The target is ribosomal protein L31e from Giardia.

Target sequence: MGIVYEHTIRLNKAVRGKPSKKAAPIAIRAIRAQVEKLAKVEDVRLDPSVNVFVWSRGIRHVPRRIRLEVRLEGDDEHKFAYVINKDVENFKHLTTEKKGSEDGSE

Starting nanobody, numbered sequentially along the chain: QVQLQESGGGLVQAGGSLRLSCAASGRTISTYDVGWYRQAPGKERELVATIASNGYAYYADSVRGRFTIARDNAKNTVYLQMNSLNPEDTAVYYCNAQLTNYGDYGPELYWGQGTQVTVSS

A model of the two together, with the target as the first chain:
């Protein structure tokens, strides 16, 4: 398993119209949902770096965006995504990227 | 609140083995993702291994095949078996417990105090 995605999520958009007192939990759920869709897995694991970043301004205020490194792991019977905050200085021009190969020849 | 206590560190010769333990108190950690991180002098803390509440493990590339993480929910403890150690594994090893899908307040993110592992040549 060598497939890795890089993906940016607009957290402010994901929490728009939702109760601000739950903004950070809502953002975390949005991250999981988008990663499930991107990597086509139900099992999404968040590295602590993701939680630290999303909660960095308290429960009511989320950062505008987060850049994620998403590693597809596991075997044919149980695949999961491991998600890491890819700390970037600038979100400009970042697009969703997919890297790696299933044959392990990276 | 959860309290994490690491143990099992020490001095070992290159090629040797150690088993680290992370014992939790205050709450059961059966629903937590638990991980081991390490920090060598002058370096940032880095991921070593994690084990999810469902038992699936993830390993950093530098330790894959040499280290094994396992959980024992009955003892409220997570273990890191470290084999084929080399001097570059020398670091303080920290245990971390994380609950990310429950509650309306903060990631429940807890760190232990660390245990020193020193691998001599």
């Amino acid at each position: 398993m060598g497939i890795v995605y890089e993906h940016t999520i607009r957290l402010n958009k994901a929490v728009r119209g939702k109760p601000s007192k739950k903004a950070a939990p809502i953002a975390i759920r949005a991250i999981r949902a988008q990663v499930e869709k991107l990597a086509k897995v139900e099992d999404v694991r968040l590295d602590p770096s993701v939680n630290v970043f999303v909660w960095s301004r308290g429960i009511r205020h989320v950062p505008r965006r987060i850049r994620l490194e998403v590693r597809l792991e596991g075997d044919d019977e149980h695949k999961f995504a491991y998600v890491i905050n890819k700390d970037v200085e600038n979100f400009k021009h970042l697009t969703t990227e997919k890297k790696g190969s299933e044959d392990g020849s990276e | 609140q959860v309290q994490l206590q690491e143990s099992g560190g020490g001095l070992v010769q290159a090629g040797g083995s150690l088993r680290l333990s992370c014992a939790a108190s205050g709450r059961t950690i059966s629903t937590y993702d638990v991980g081991w991180y390490r920090q060598a002098p002058g370096k940032e803390r880095e991921l070593v291994a994690t084990i999810a509440s469902n038992g699936y493990a993830y390993y950093a590339d530098s330790v894959r095949g040499r280290f094994t993480i396992a959980r024992d929910n009955a003892k409220n403890t997570v273990y890191l078996q470290m084999n084929s150690l080399n001097p570059e594994d020398t670091a303080v090893y920290y245990c971390n417990a994380q609950l990310t899908n429950y509650g309306d307040y903060g990631p429940e993110l807890y760190w232990g105090q660390g245990t020193q592992v020193t691998v001599s040549s």

All structures and outcomes here are model predictions, and none has been tested experimentally.

## Variant 1: T100->V

Binder T100, in CDR3, only grazed target R32. With T100->V, predicted binding was about the same, and the starting design remained the incumbent. Valine brushed target R32, L46 and N51, while binder N54 lost its hydrogen bond to target D43. Such glancing contacts probably offered little.

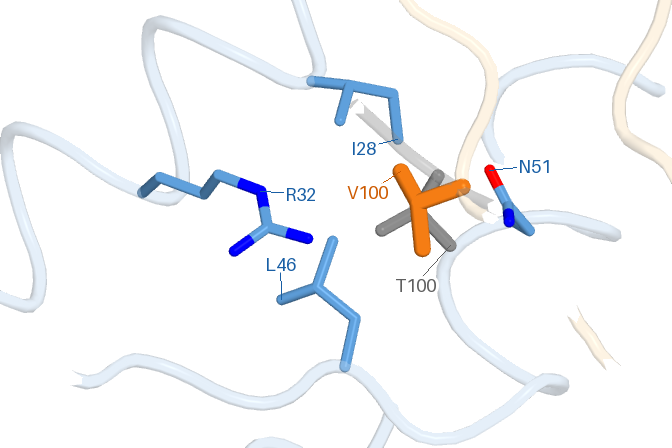
T100->V with target I28, R32, L46 and N51; close-ups show old side chains in gray, new ones in orange and target residues in blue. In every panel, a dashed line is a polar contact in that particular model; the text goes by what most predictions agree on, which may be fewer bonds.

## Variant 2: G55->P

Binder G55, in CDR2, had no lasting contact with the target. This substitution brought a large predicted gain in binding and became the incumbent. Proline made no lasting contact either, but hydrogen bonds appeared from the binder's Y56 backbone to target R45, T100 to target N51, and the Y102 backbone to target R29. Proline restricts the backbone and may have held CDR2 in a favorable shape.

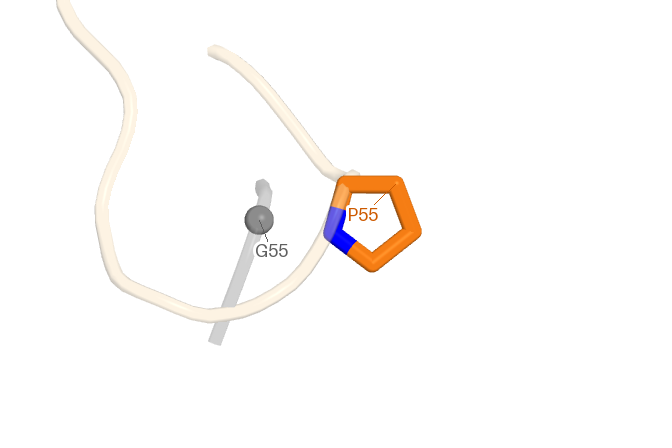
G55->P, with no target residue close enough to be drawn.

## Variant 3: A57->P + Y105->L

Binder A57 in CDR2 lightly touched target R45 and F80, and Y105 in CDR3 grazed target W55. After these substitutions, predicted affinity was much lower. Proline still brushed F80 and leucine W55, but binder T100 lost its bond to target N51, and Y102 let go of target R29. Either substitution could have disturbed a loop's shape.

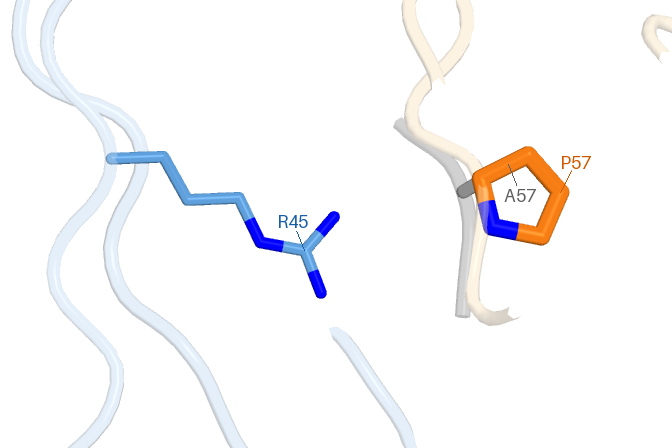
A57->P with target R45.

## Variant 4: L109->Y

Binder L109, in CDR3, rested against target P48. Given L109->Y, the model expected greatly diminished binding. Tyrosine lay against target P48 and N51 and hydrogen-bonded to the backbone of P48 and V52. However, binder Y37 lost its hydrogen bond to target D47, and binder Q98 and T100 lost theirs to N51. The larger ring probably displaced its neighbors along this helix.

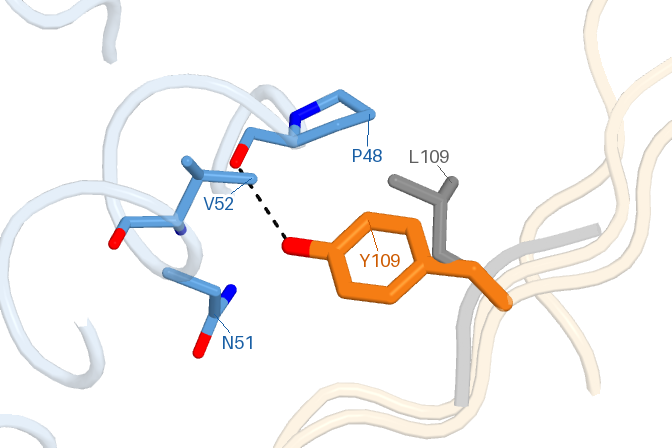
L109->Y with target P48, N51 and V52.

## Variant 5: T50->M + Y58->T

In CDR2, binder T50 sat against target Y82, and Y58 covered target R71, E73, F80 and Y82. This pair impaired predicted binding. Methionine added contact with target R45, while threonine hydrogen-bonded to E73 and kept F80 and Y82 but no longer reached R71. Reduced coverage of these strands may have been the cost, though neither substitution was tried alone.

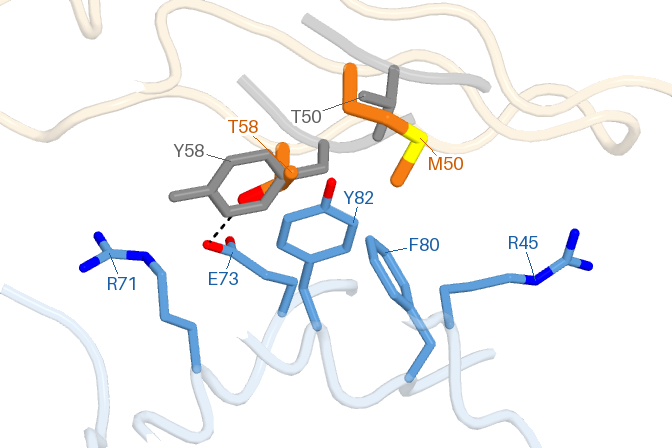
T50->M + Y58->T with target R45, R71, E73, F80 and Y82.

## Variant 6: Y58->W + Y102->F

Binder Y58 lay across the target's strands, while Y102 in CDR3 contacted target I28, R29 and R32 and hydrogen-bonded to both arginines. With these substitutions, predicted binding suffered badly. Tryptophan hydrogen-bonded to target E73 but gave up R71 and Y82, and phenylalanine, lacking the hydroxyl, merely grazed R29. Binder W111 reached target P48, but binder A52 and N54 lost target R45, and the salt bridge from binder R64 to E73 broke. Aromatic character alone seemed insufficient at one or both sites.

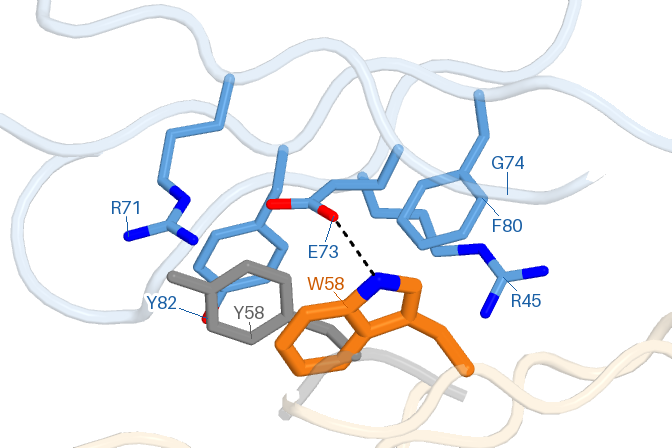
Y58->W with target R45, R71, E73, G74, F80 and Y82.

## Variant 7: P107->F + L109->A

In CDR3, binder P107 leaned on target N51 and W55, and L109 on target P48. The computed consequence for binding was a large loss. The model could not place the binder reliably, so no new contacts could be read. Alanine may have left P48 uncovered, but the two effects were not separated.

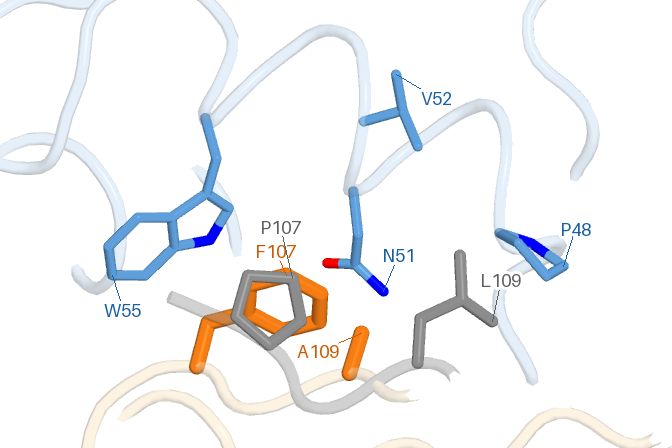
P107->F + L109->A with target P48, N51, V52 and W55.

## Variant 8: A57->I + Y58->F

Binder A57 skimmed target R45 and F80, beside Y58 on target R71, E73, F80 and Y82. After this pair, modelled affinity was far lower. The binder shifted, isoleucine made no lasting contact, and phenylalanine kept only R71 and Y82. Binder D104 gained a salt bridge to target R29, but hydrogen bonds to target D43, R45 and N51 disappeared. Added bulk at 57 or the missing hydroxyl at 58 could have unseated CDR2.

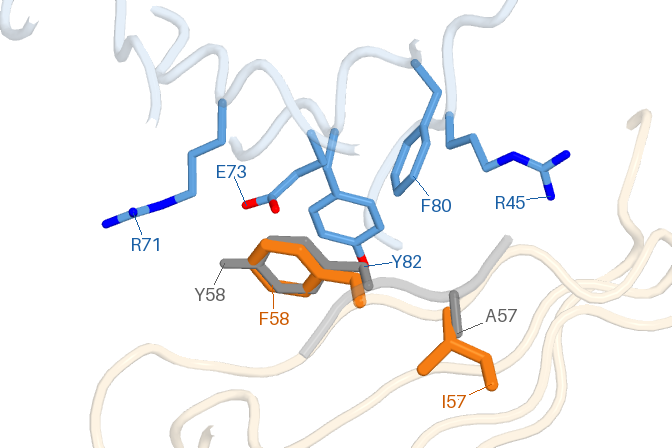
A57->I + Y58->F with target R45, R71, E73, F80 and Y82.

## Variant 9: Y102->H + L109->R

Binder Y102 engaged target I28, R29 and R32, and L109 covered target P48. Given these substitutions, the model expected much weaker binding. Histidine lost hold of the target, and arginine lay against target V52 instead of P48. Binder D104 paired with target R29, but binder Q98, T100 and P107 all lost target N51. CDR3 appeared to have lost support on both helices.

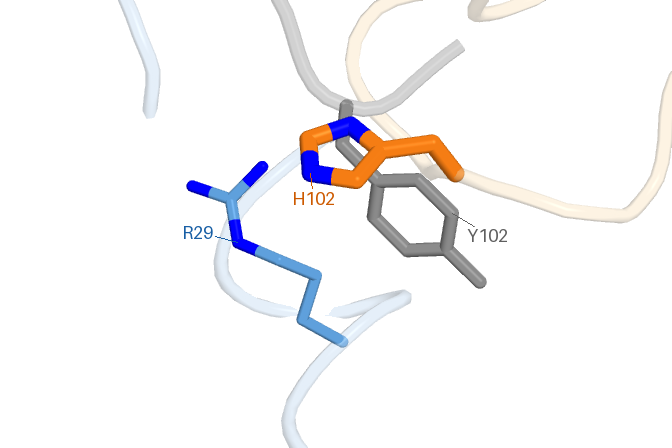
Y102->H with target R29, the old binder laid onto the new pose.

## Variant 10: Y58->D

Binder Y58 spanned target R71, E73, F80 and Y82. Replacing it with aspartate severely impaired predicted binding. No reliable arrangement of the complex emerged. A short carboxylate probably could not cover the target's aromatic residues and may have been repelled by E73.

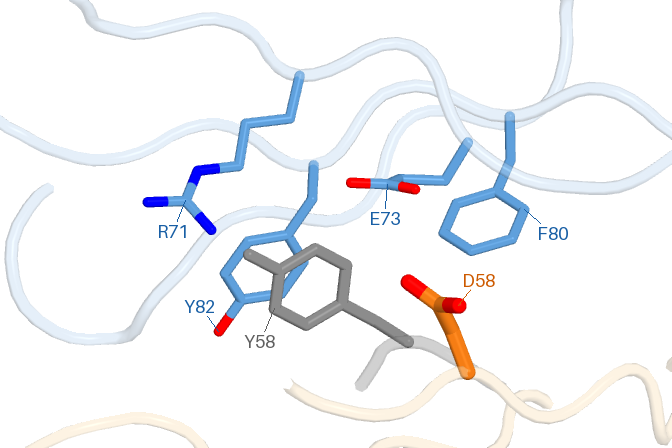
Y58->D with target R71, E73, F80 and Y82.

## Variant 11: Y56->L

Binder Y56, in CDR2, lay against target H78 and F80, with its backbone hydrogen-bonded to target R45. With leucine there, predicted binding suffered greatly. Leucine kept all those contacts, and only the distant bond from binder Y102's backbone to target R29 disappeared. The contacts did not explain so large a drop.

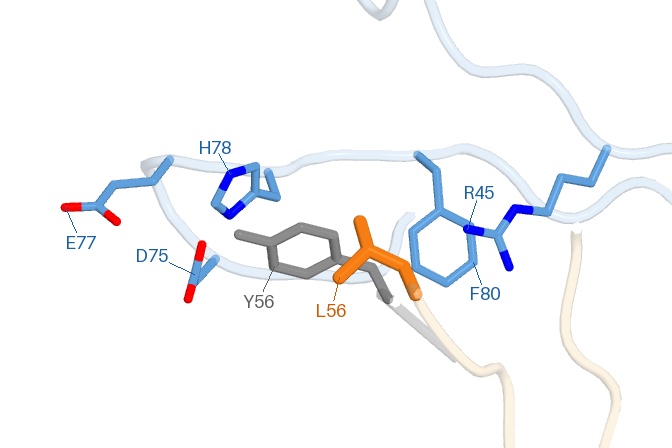
Y56->L with target R45, D75, E77, H78 and F80.

## Variant 12: N54->R + P107->F

Binder N54 in CDR2 hydrogen-bonded to target D43 and R45, and P107 touched target N51 and W55. Together, the substitutions gave a predicted gain in binding, making this the incumbent.

Arginine formed salt bridges with target E42 and D43, and phenylalanine added target V52 to proline's contacts. Binder P55 now met target H78 and bonded through its backbone to R45, and binder Y56 hydrogen-bonded to target D75, although Y102 lost target I28. Charge pairing and broader hydrophobic contact could both have helped. Phenylalanine's acceptance here cast suspicion on L109->A in variant 7.

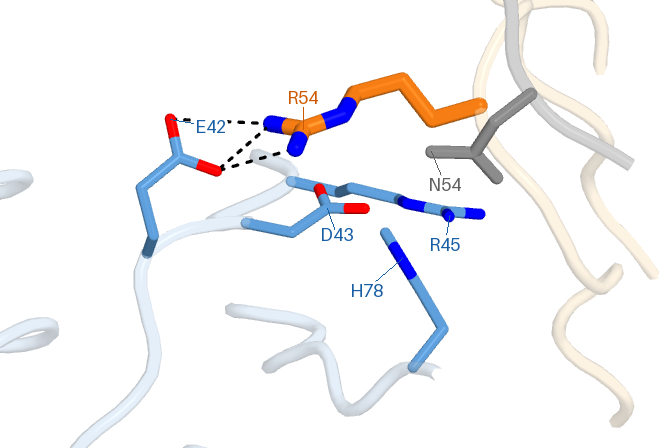
N54->R with target E42, D43, R45 and H78.

## Variant 13: N96->D

Binder N96, at the base of CDR3, was only in light contact with target P48. After N96->D, predicted affinity was lower. Aspartate still grazed P48, but binder Y37 traded its hydrogen bond to target D47 for contact with P48, and binder R54 lost target E42. A negative charge may have been unwelcome near D47.

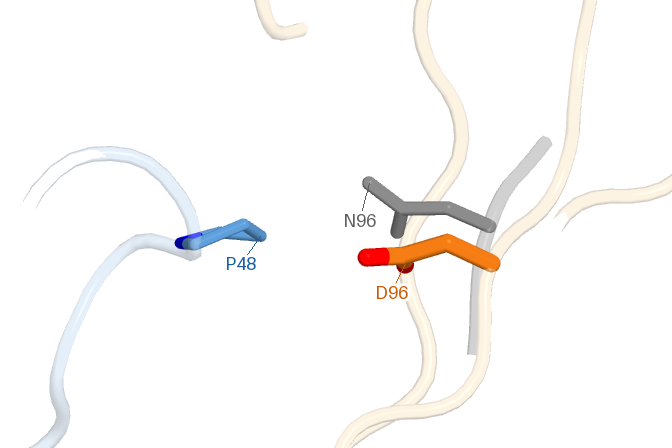
N96->D with target P48.

## Variant 14: R54->P + F107->Y

Binder R54 paired with target E42 and D43, and F107 lay against target N51, V52 and W55. Given this pair, the model expected sharply diminished binding. Tyrosine preserved phenylalanine's contacts, whereas proline only brushed target R45. Binder P55 also lost target R45 and H78, and Y56 its bond to target D75. The damage clustered in CDR2, suggesting R54->P as the likelier cause.

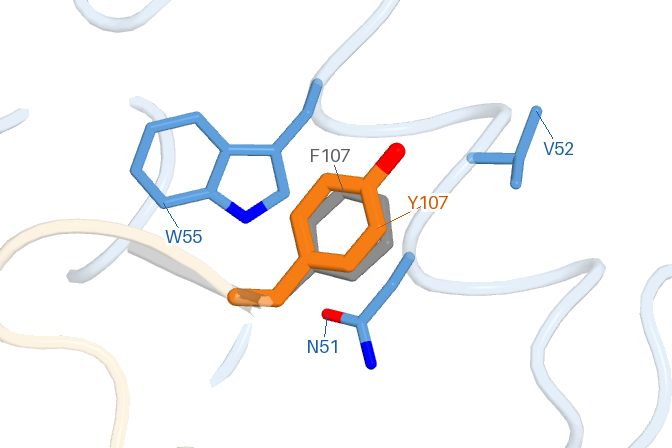
F107->Y with target N51, V52 and W55.

## Variant 15: P55->I + N101->D

Binder P55 contacted target H78 and bonded through its backbone to R45, while N101 in CDR3 hydrogen-bonded to target R32. These substitutions greatly impaired computed binding. Neither new residue held a contact, even though aspartate might have paired with R32. Binder R54 lost target E42, and Y56 no longer lay against target D75, consistent with CDR2 loosening without its proline.

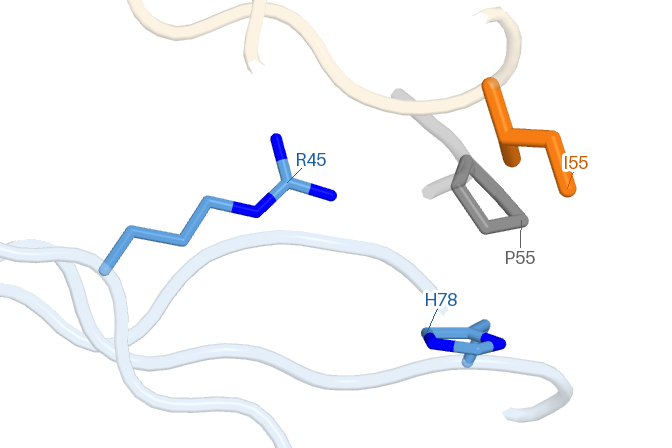
P55->I with target R45 and H78.

## Variant 16: A52->R + R54->S

In CDR2, binder A52 sat against target R45, and R54 bridged to target E42 and D43. With this pair, predicted binding suffered. The new arginine formed a salt bridge with D43 but pressed against the like-charged R45. Serine made no lasting contact, and binder P55 lost target R45 and H78. The positive charge seemed better placed at 54 than at 52.

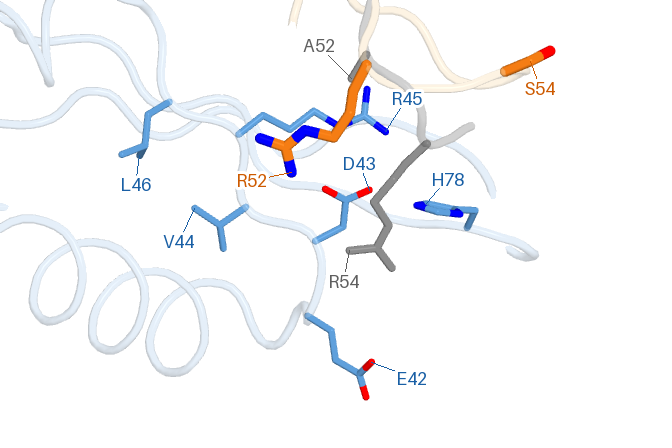
A52->R + R54->S with target E42, D43, V44, R45, L46 and H78.

## Variant 17: P55->G + L109->I

Binder P55 engaged target R45 and H78, and L109 rested on target P48. The predicted result was a large loss of binding. The model found no dependable placement for the binder. Restoring glycine reversed the substitution that had helped in variant 2 and may have sufficed, leaving isoleucine's own effect unknown.

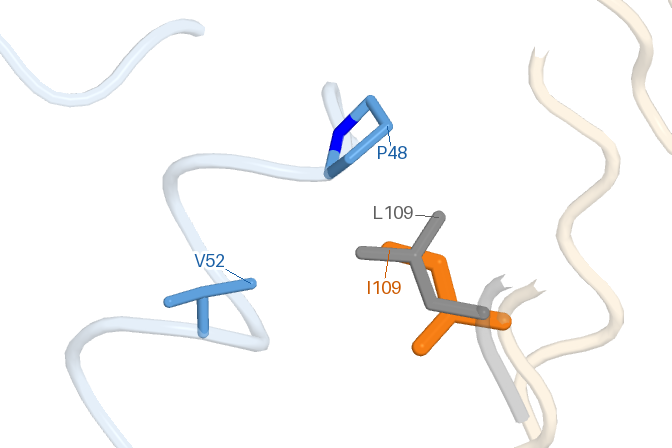
L109->I with target P48 and V52.

## Variant 18: G103->R + F107->Y

In CDR3, binder G103 had no lasting target contact, and F107 touched target N51, V52 and W55. After these substitutions, predicted affinity was higher, and the variant became the incumbent.

Arginine made no lasting contact, and tyrosine kept N51 and W55 but not V52. Binder Y105 settled against target K22 and P25, while binder D104 lost its salt bridge to K22 and Q98 its bond to target N51. The gain may have come from a rearranged CDR3, but neither substitution could be credited alone.

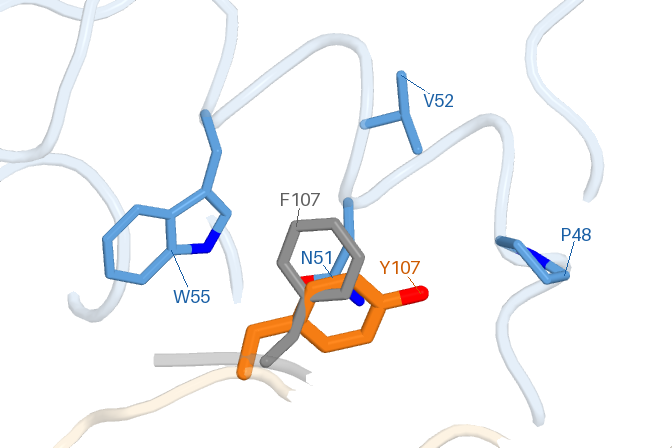
F107->Y with target P48, N51, V52 and W55.

## The final design and what the predictions favored

The best design overall was variant 18, carrying N54->R + G55->P + G103->R + P107->Y. Its predicted binding was far better than the start's, and its interface was modelled with confidence.

Final sequence: QVQLQESGGGLVQAGGSLRLSCAASGRTISTYDVGWYRQAPGKERELVATIASRPYAYYADSVRGRFTIARDNAKNTVYLQMNSLNPEDTAVYYCNAQLTNYRDYGYELYWGQGTQVTVSS

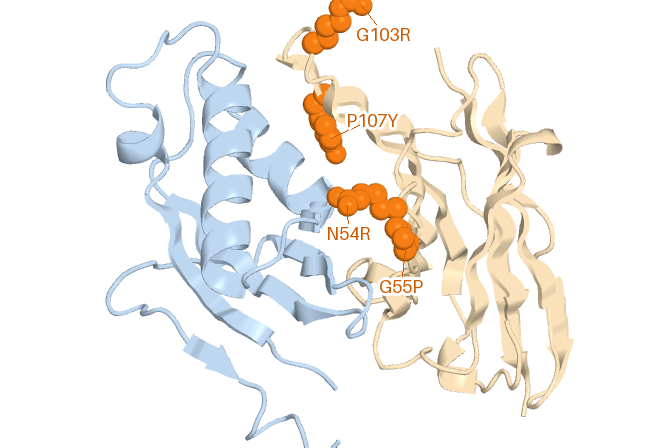
The final complex, with the target in pale blue, the binder in pale orange and side chains that differ from the start as orange spheres.

On the target's strands and adjoining loops, the predictions favored a CDR2 with arginine at 54 facing target E42 and D43, proline at 55, and a small residue at 52 beside target R45. They favored tyrosine at binder 56, against target G74, D75 and H78, and at 58, across target R71, E73, F80 and Y82. The binder's framework contributed too, with Y37 bonding to target D47, L47 touching target Y82, and D61 and R64 pairing with target R71 and E73.

On the helices, they favored binder Y102 against target R32, Y105 against target K22, P25 and R29, and an aromatic ring at 107 against target N51 and W55. Binder Q98 and L109 covered target P48, with Q98 also bonding to the target's L46 backbone.

The predictions argued against leucine at binder 56 and aspartate at 58 or 96. They also disfavored tyrosine at 109, whose new hydrogen bonds came at the expense of existing ones. On the weaker evidence of paired substitutions, they discouraged replacing binder R54, P55, A57 or Y102, or putting arginine at 52 next to target R45.